# Mutating a minibinder against a bacterial YecA family protein

Target, a YecA family protein: METVMATPPSLRIDNLLAALDTAEIGQTPVEVHGALVGIICGGVELSKDAWIKPLLELMNDGQPLPEQLHLLIEELYQDTLTRVSDIEFGFSPMLPEEEEPLTKRVEALSLWVQSFLTGLAMVQPKIDKASADVQEVIKDLADIAQVEFDVAEDEESESAYMELMEFAKMAALLCYSEFGPDLTDPNQKEANVFH

Starting minibinder: MNREAEIELFNKAVREAKEIASDPELAREFAGKSFSEIYDIAYDFVVEESKDLGFTEQELRYQARRYLAFLILLVSVEMAELNNQ

Here is the predicted structure of the unmutated complex.
């Protein structure tokens, strides 16, 4: 039986959206999460400031976030890193609930994938030396990012959404396996543990 | 309205990136460019394709960075395929 960590109330989509709006940041929680996962899975250094620099460049022209939002984004980073680092804790893209209309969920999935590839590119821009599997999933993700939005509300479309969402999840974890820290290295093992 | 324009712009950008990456001669040319050079190309594309859509300067830079990301990754994949010949 898999153990899945519950999402802290602070990291619910509606709370993140309110914080982003208050700070006048133009991106949605889906975009922020996608980009953050891309940065992590691209192998960004786990030092205190390395992970946030590409995110700031992307969404705030390199400028610091207001303190309240910064602390929340740091909490999101730690939660996400935990889930990606140990698959038993249940990594999943931050997407609208199953009760939301399929058109909204498909749009969000496309946006998440777009943001994931953006974050990945900012820290791992050259993938020509990566494994064939990683190169293939990046090509497939680029196709998912371009999903057209004339979506029927039927069982076939629901099934396709589920397959694409599961593919995006697995593709992110594959990238992390390829580019992430080598946990057999004592120095990297120590860097991965933050308090 | 702004959301629909954003989606349409991004879809145009992805199509353009795929066309560039799928052409070995263009992919090789882009692989030789600096990030700054590719960003400028992406920014000019975004500005031209979003004319009269009301995007702020910050929104244009965000869209250009997304386009840059797709160009870099897809070109990198194409270059890997060329090296496997």
């Amino acid at each position: 039986m898999e153990t899945v960590m519950a999402t802290p109330p602070s990291l619910r989509i509606d709370n993140l959206l309110a914080a982003l709006d208050t700070a006048e940041i133009g991106q949605t929680p889906v975009e922020v999460h996608g980009a953050l996962v891309g940065i992590i899975c691209g192998g960004v250094e786990l030092s205190k400031d390395a992970w946030i620099k590409p995110l700031l460049e992307l969404m705030n022209d390199g400028q610091p976030l207001p303190e309240q939002l910064h602390l929340l984004i740091e909490e999101l980073y730690q939660d996400t890193l935990t889930r990606v680092s140990d698959i038993e804790f249940g990594f999943s893209p931050m997407l609208p609930e199953e009760e939301e209309p399929l058109t909204k969920r498909v749009e969000a999935l496309s946006l998440w994938v777009q943001s994931f590839l953006t974050g990945l590119a900012m820290v791992q821009p050259k993938i020509d030396k990566a494994s064939a599997d990683v190169q293939e999933v990046i090509k497939d993700l680029a196709d998912i990012a371009q999903v057209e939005f004339d979506v029927a509300e039927d069982e076939e479309s629901e099934s396709a959404y589920m397959e694409l969402m599961e593919f995006a999840k697995m593709a992110a974890l594959l990238c992390y396996s390829e580019f992430g820290p080598d946990l057999t290295d004592p120095n990297q093992k120590e860097a991965n543990v933050f308090h | 309205m702004n959301r629909e324009a954003e989606i349409e712009l991004f879809n145009k950008a992805v199509r353009e990136a795929k066309e560039i990456a799928s052409d070995p001669e263009l992919a090789r040319e882009f692989a030789g460019k600096s990030f700054s050079e590719i960003y400028d190309i992406a920014y000019d594309f975004v500005v031209e394709e979003s004319k009269d859509l009301g995007f702020t300067e910050q929104e244009l830079r965000y869209q250009a960075r997304r386009y840059l990301a797709f160009l870099i990754l897809l070109v990198s994949v194409e270059m890997a395929e060329l090296n496997n010949q």

All structures and effects described here were predicted, and none rests on a binding measurement.

## Y62→S

The Y62→S substitution greatly reduced predicted affinity for the target. In the binder's fourth helix, the tyrosine had rested against target Q27 and L58 and hydrogen-bonded to target E31. Serine hardly reached Q27 or L58 and made no such bond, suggesting that the site needed a large side chain. The starting design remained the parent sequence.

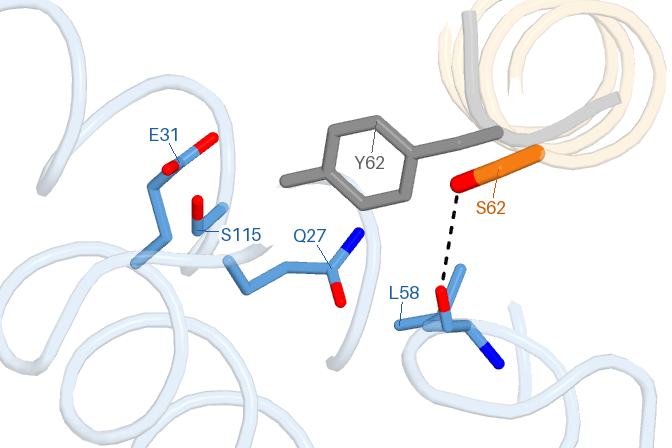
Y62→S beside target Q27, E31 and L58, with the old side chain gray, the new one orange and target residues blue. Only one of the repeated predictions is pictured each time, with dashes for its possible hydrogen bonds; the text goes by what most predictions agree on, which may be fewer bonds.

## R15→L/K18→Y

R15→L/K18→Y was predicted to be binding-neutral. Both positions lay in the first helix. R15 had only grazed target Q146, and leucine found no lasting contact. Tyrosine at 18 replaced a salt bridge to target D143 with a hydrogen bond, and packed against target Q146 where lysine had hydrogen-bonded. The exchange seemed roughly even, and the parent was kept.

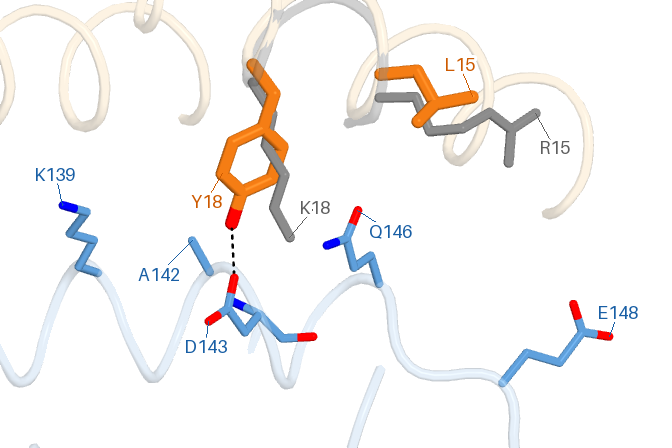
R15→L/K18→Y with target A142, D143 and Q146.

## A80→G

Modelling indicated that A80→G left the interface about as strong as before. Alanine, late in the fourth helix, had touched target D128, whereas glycine only brushed D128 and Q135. The methyl group apparently contributed little, and the mutation was not retained.

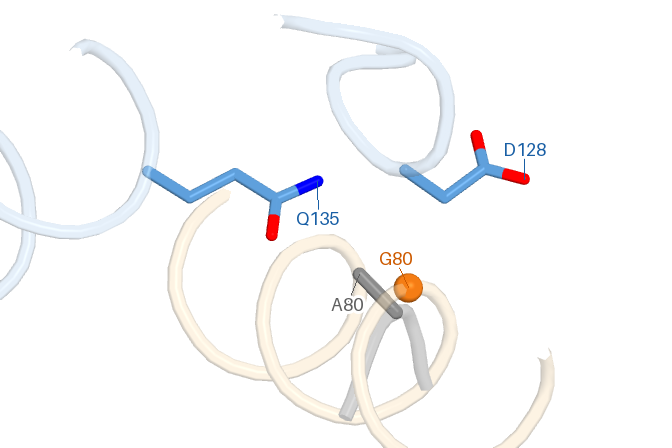
A80→G near target D128 and Q135.

## R66→M

Against the parent sequence, R66→M likely won on binding. In the fourth helix, arginine's hydrogen bond to target Q114 gave way to methionine packing against target T118. The first helix also gained contacts, with binder I7, E8 and F10 meeting target V147, F149 and A145, respectively, although binder Y62 lost its bond to target E31. An uncharged side chain was probably easier to bury here than arginine. This mutant became the parent sequence.

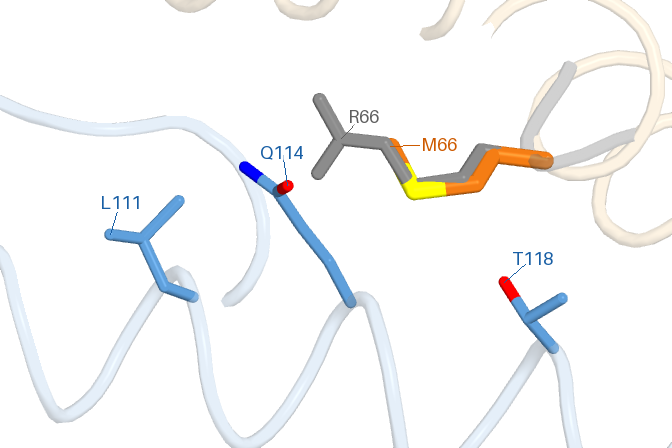
R66→M with target L111, Q114 and T118.

## Q58→K/A80→S

The Q58→K/A80→S double substitution was neutral with respect to predicted affinity. In the fourth helix, lysine hydrogen-bonded to target N60, whereas glutamine had bonded to the backbone of target M59. Serine kept alanine's contact with target D128 and added hydrogen bonds to that residue's backbone and to target Q135. Such bonds may merely have replaced bonds to water. Neither mutation was carried forward.

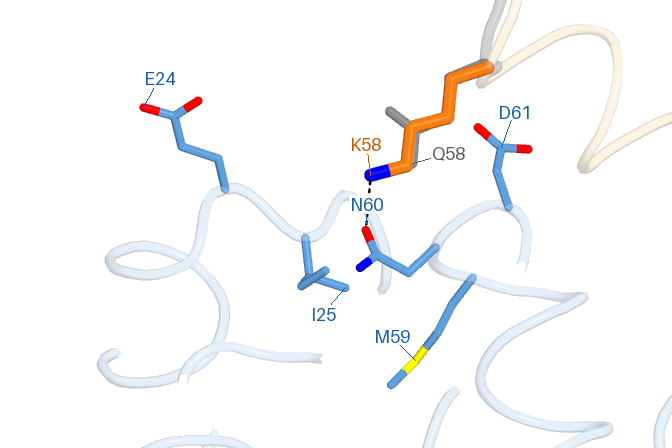
Q58→K near target M59, N60 and D61.

## V14→L/R65→K

V14→L/R65→K was a predicted gain for binding. In the first helix, leucine extended valine's contact with target Q146 to include A145. In the fourth, lysine preserved arginine's bond to the target E57 backbone, its packing against L58 and its salt bridge to D61, while adding a salt bridge to E57. Fuller packing or better charge pairing could have helped, but the mutations were not tested separately. Both entered the parent sequence.

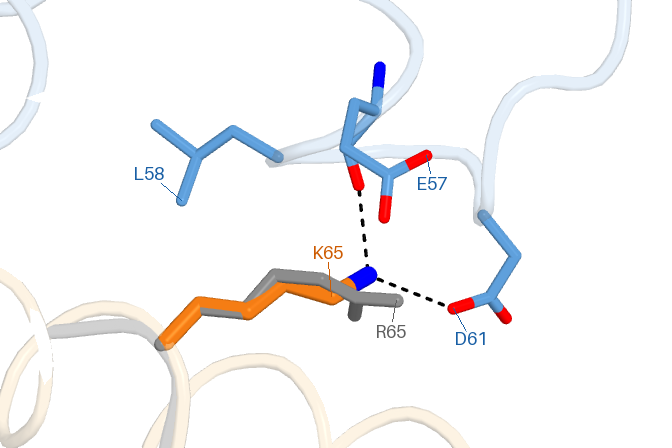
R65→K with target E57, L58 and D61.

## L74→E

According to the model, L74→E weakened the interface. Leucine in the fourth helix had lain against target A142, which glutamate scarcely touched, and neighbouring binder L73 lost contact with target I138. A carboxylate was probably a poor partner for alanine's nonpolar surface. L74 was kept.

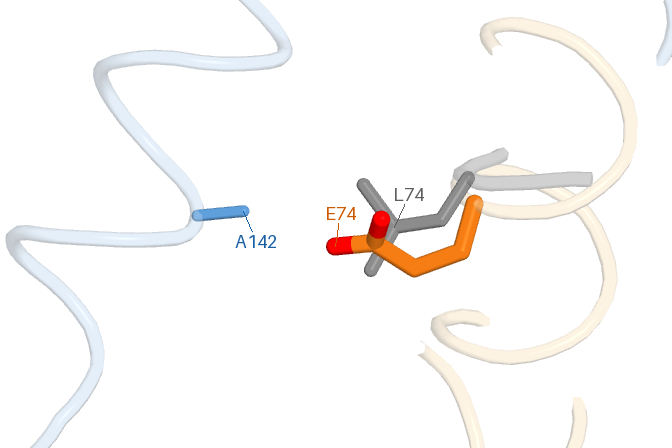
L74→E beside target A142.

## E4→A/Q58→Y

Compared with the parent sequence, E4→A/Q58→Y likely tied on binding. Alanine gave up glutamate's contact with target F149 near the start of the first helix. Tyrosine at 58 retained the bond to the target M59 backbone, packed against target G26 and M59, and hydrogen-bonded to target Q27. The changes may have cancelled, or both may have mattered little. The parent was unchanged.

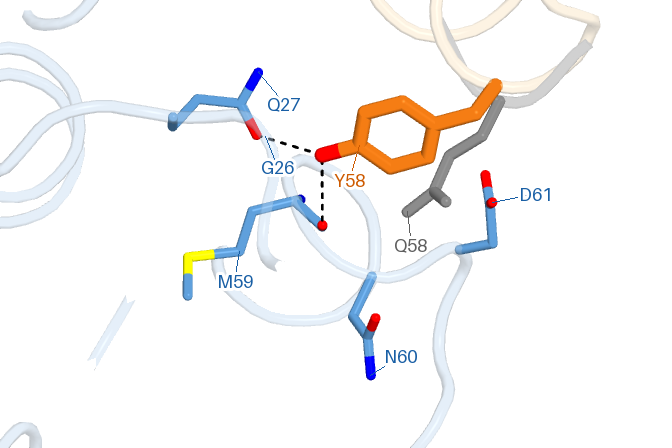
Q58→Y with target G26, Q27 and M59.

## F10→Y/R61→Y

The F10→Y/R61→Y substitutions lowered predicted affinity. In the first helix, tyrosine at 10 met target Q114 as phenylalanine had. In the fourth, tyrosine at 61 traded a salt bridge to target D61 for packing and a hydrogen bond with target E57. Binder K65 also lost its links to D61 and the E57 backbone. Disruption of this charged cluster was a plausible cause, though a cost from the new hydroxyl at 10 could not be excluded. Both mutations were discarded.

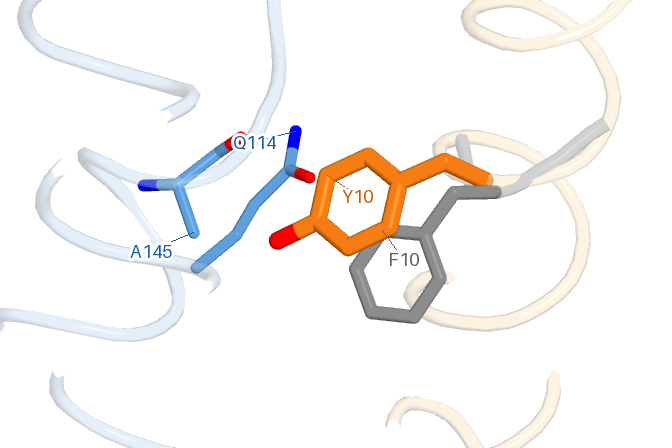
F10→Y near target Q114 and A145.

## L14→Q

L14→Q was a loss for computed binding. Glutamine still lay against target Q146 and formed a hydrogen bond to the backbone of target A142, but lacked leucine's contact with A145. Elsewhere in the first helix, binder R3, E8 and N11 lost contacts with target E31, F149 and V147, respectively. Nonpolar packing at 14 seemed to seat this helix better, and leucine stayed.

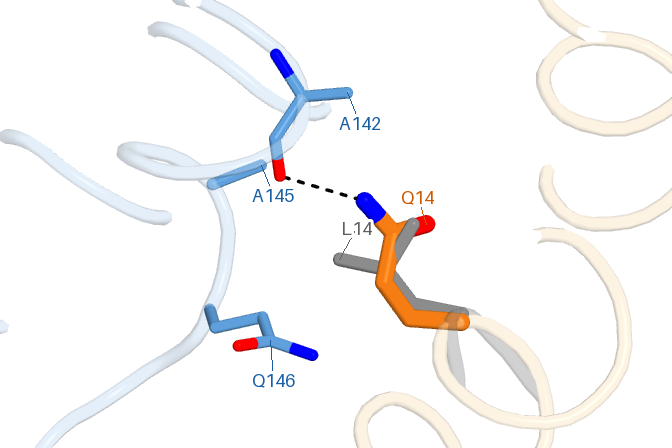
L14→Q with target A142, A145 and Q146.

## E8→L

In the model, E8→L left the strength of the interface essentially intact. Leucine packed against target F149, as glutamate had, while binder E4 lost its contact with that ring. Making this first-helix position hydrophobic brought no evident advantage, and E8 was retained.

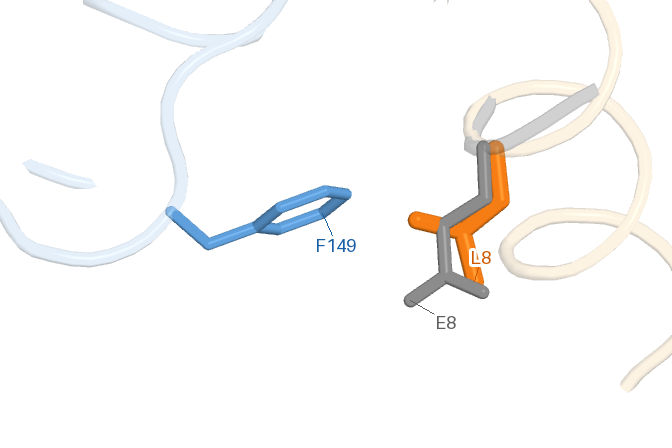
E8→L beside target F149.

## Y62→Q/L73→M

Against the parent sequence, Y62→Q/L73→M likely lost on binding by a wide margin. Glutamine, like serine earlier, made only glancing contact with target Q27 and L58. Farther along the fourth helix, methionine kept leucine's contacts with target A121 and I138 but exchanged L117 and I127 for L120. The serine mutant pointed to removal of the aromatic ring as a probable cause, while the effect of methionine remained unresolved. Neither mutation was kept.

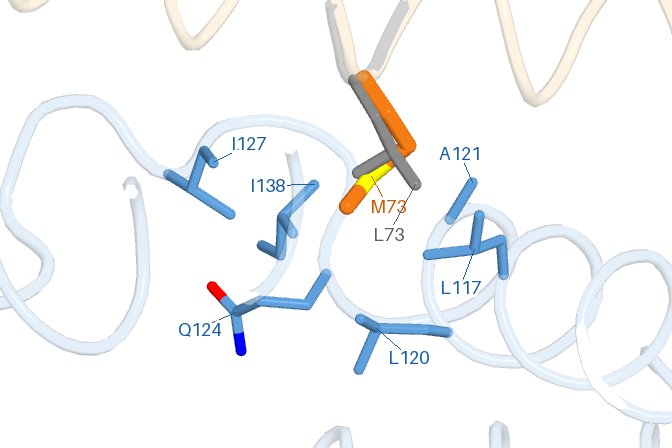
L73→M among target L117, L120, A121, I127 and I138.

## R3→Y/E8→V

The R3→Y/E8→V substitutions sharply reduced predicted affinity. Tyrosine packed against target T28 and L111 but gave up arginine's salt bridge to target E31, and valine fell almost out of reach of target F149. Binder N11 also lost its packing against target Q146 and V147. Since leucine had been tolerated at 8, glutamate's charge there seemed dispensable, but the lost salt bridge and valine's shorter reach were both possible causes. The parent was retained.

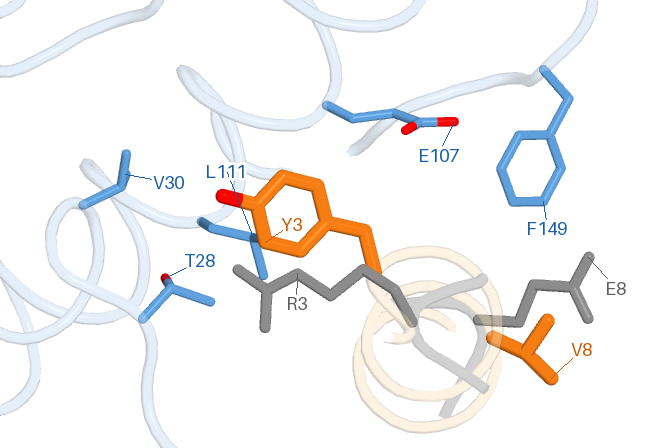
R3→Y/E8→V with target T28, L111 and F149, showing the old binder superimposed on the new pose.

## A69→N

A69→N was a predicted loss for binding. Asparagine, midway along the fourth helix, kept alanine's contact with target T118 and also reached A121. However, binder F35, Q58 and F70 lost contacts with target P125, M59 and A145, respectively. The larger, polar side chain may have prevented the helix from sitting closely, and alanine stayed.

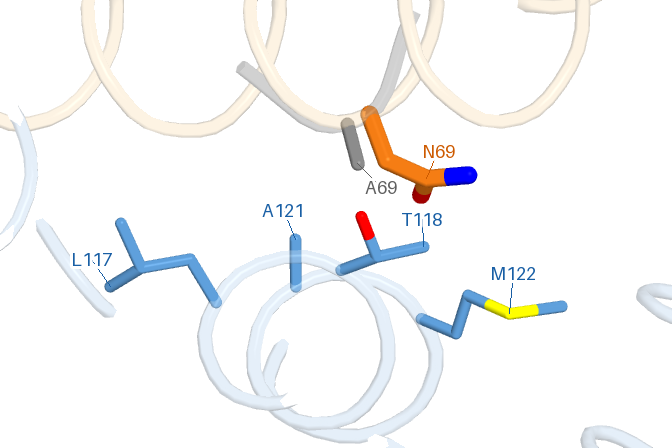
A69→N with target L117, T118 and A121.

## M66→I

Modelling suggested that M66→I neither strengthened nor weakened the interface appreciably. Isoleucine leaned against target Q114, whereas methionine had met T118, and the first helix gained and lost some packing. The result was consistent with a preference for nonpolar character at 66 rather than one exact shape. Methionine was kept.

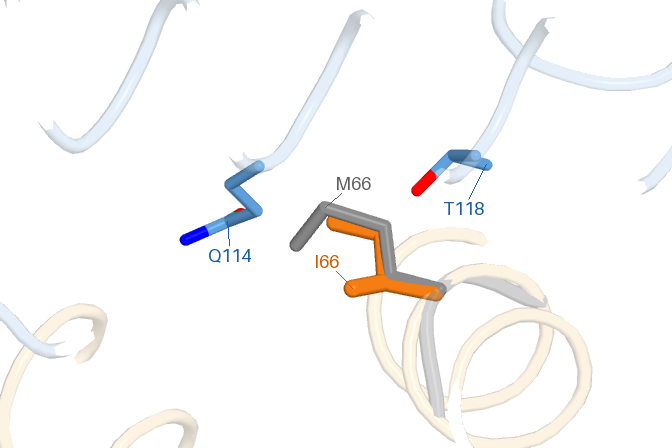
M66→I near target Q114 and T118.

## What the target favored

The best design carried V14→L/R65→K/R66→M and was predicted to bind better than the starting design, with a confidently modelled interface.

Final sequence: MNREAEIELFNKALREAKEIASDPELAREFAGKSFSEIYDIAYDFVVEESKDLGFTEQELRYQAKMYLAFLILLVSVEMAELNNQ

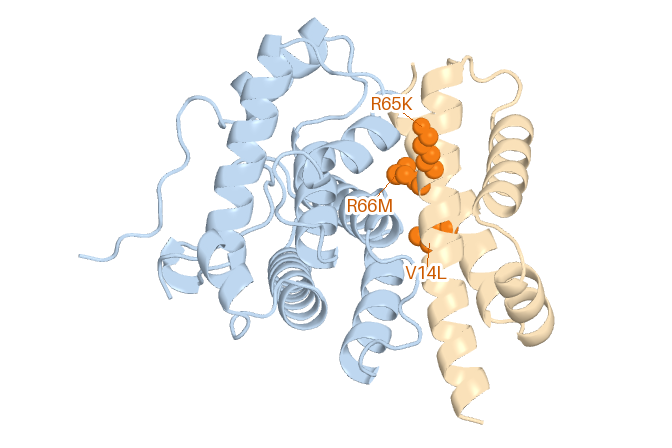
The final complex, with the target pale blue, the binder pale orange and side chains that differ from the start shown as orange spheres.

The predictions favored close, largely nonpolar packing along the binder's first and fourth helices. They supported a large aromatic residue at 62 against target Q27 and L58, methionine or isoleucine at 66 near target Q114 and T118, a small alanine at 69 against target T118, and leucines at 14 and 74 against the target's A142–Q146 stretch. Binder I7, F70 and V77 also packed against the target but were never varied, and L73 was never varied alone.

Positive residues appeared to suit the acidic patches, with binder R61 and K65 facing target D61 and E57, and binder R3 facing target E31, although this evidence came only from double mutants. Binder positions 4, 8, 15, 18, 58 and 80 accepted some changes without predicted benefit.

The predictions argued against shrinking Y62, restoring arginine at 66, or placing polar side chains at 14, 69 or 74. They favored preserving close packing over trading it for an extra hydrogen bond.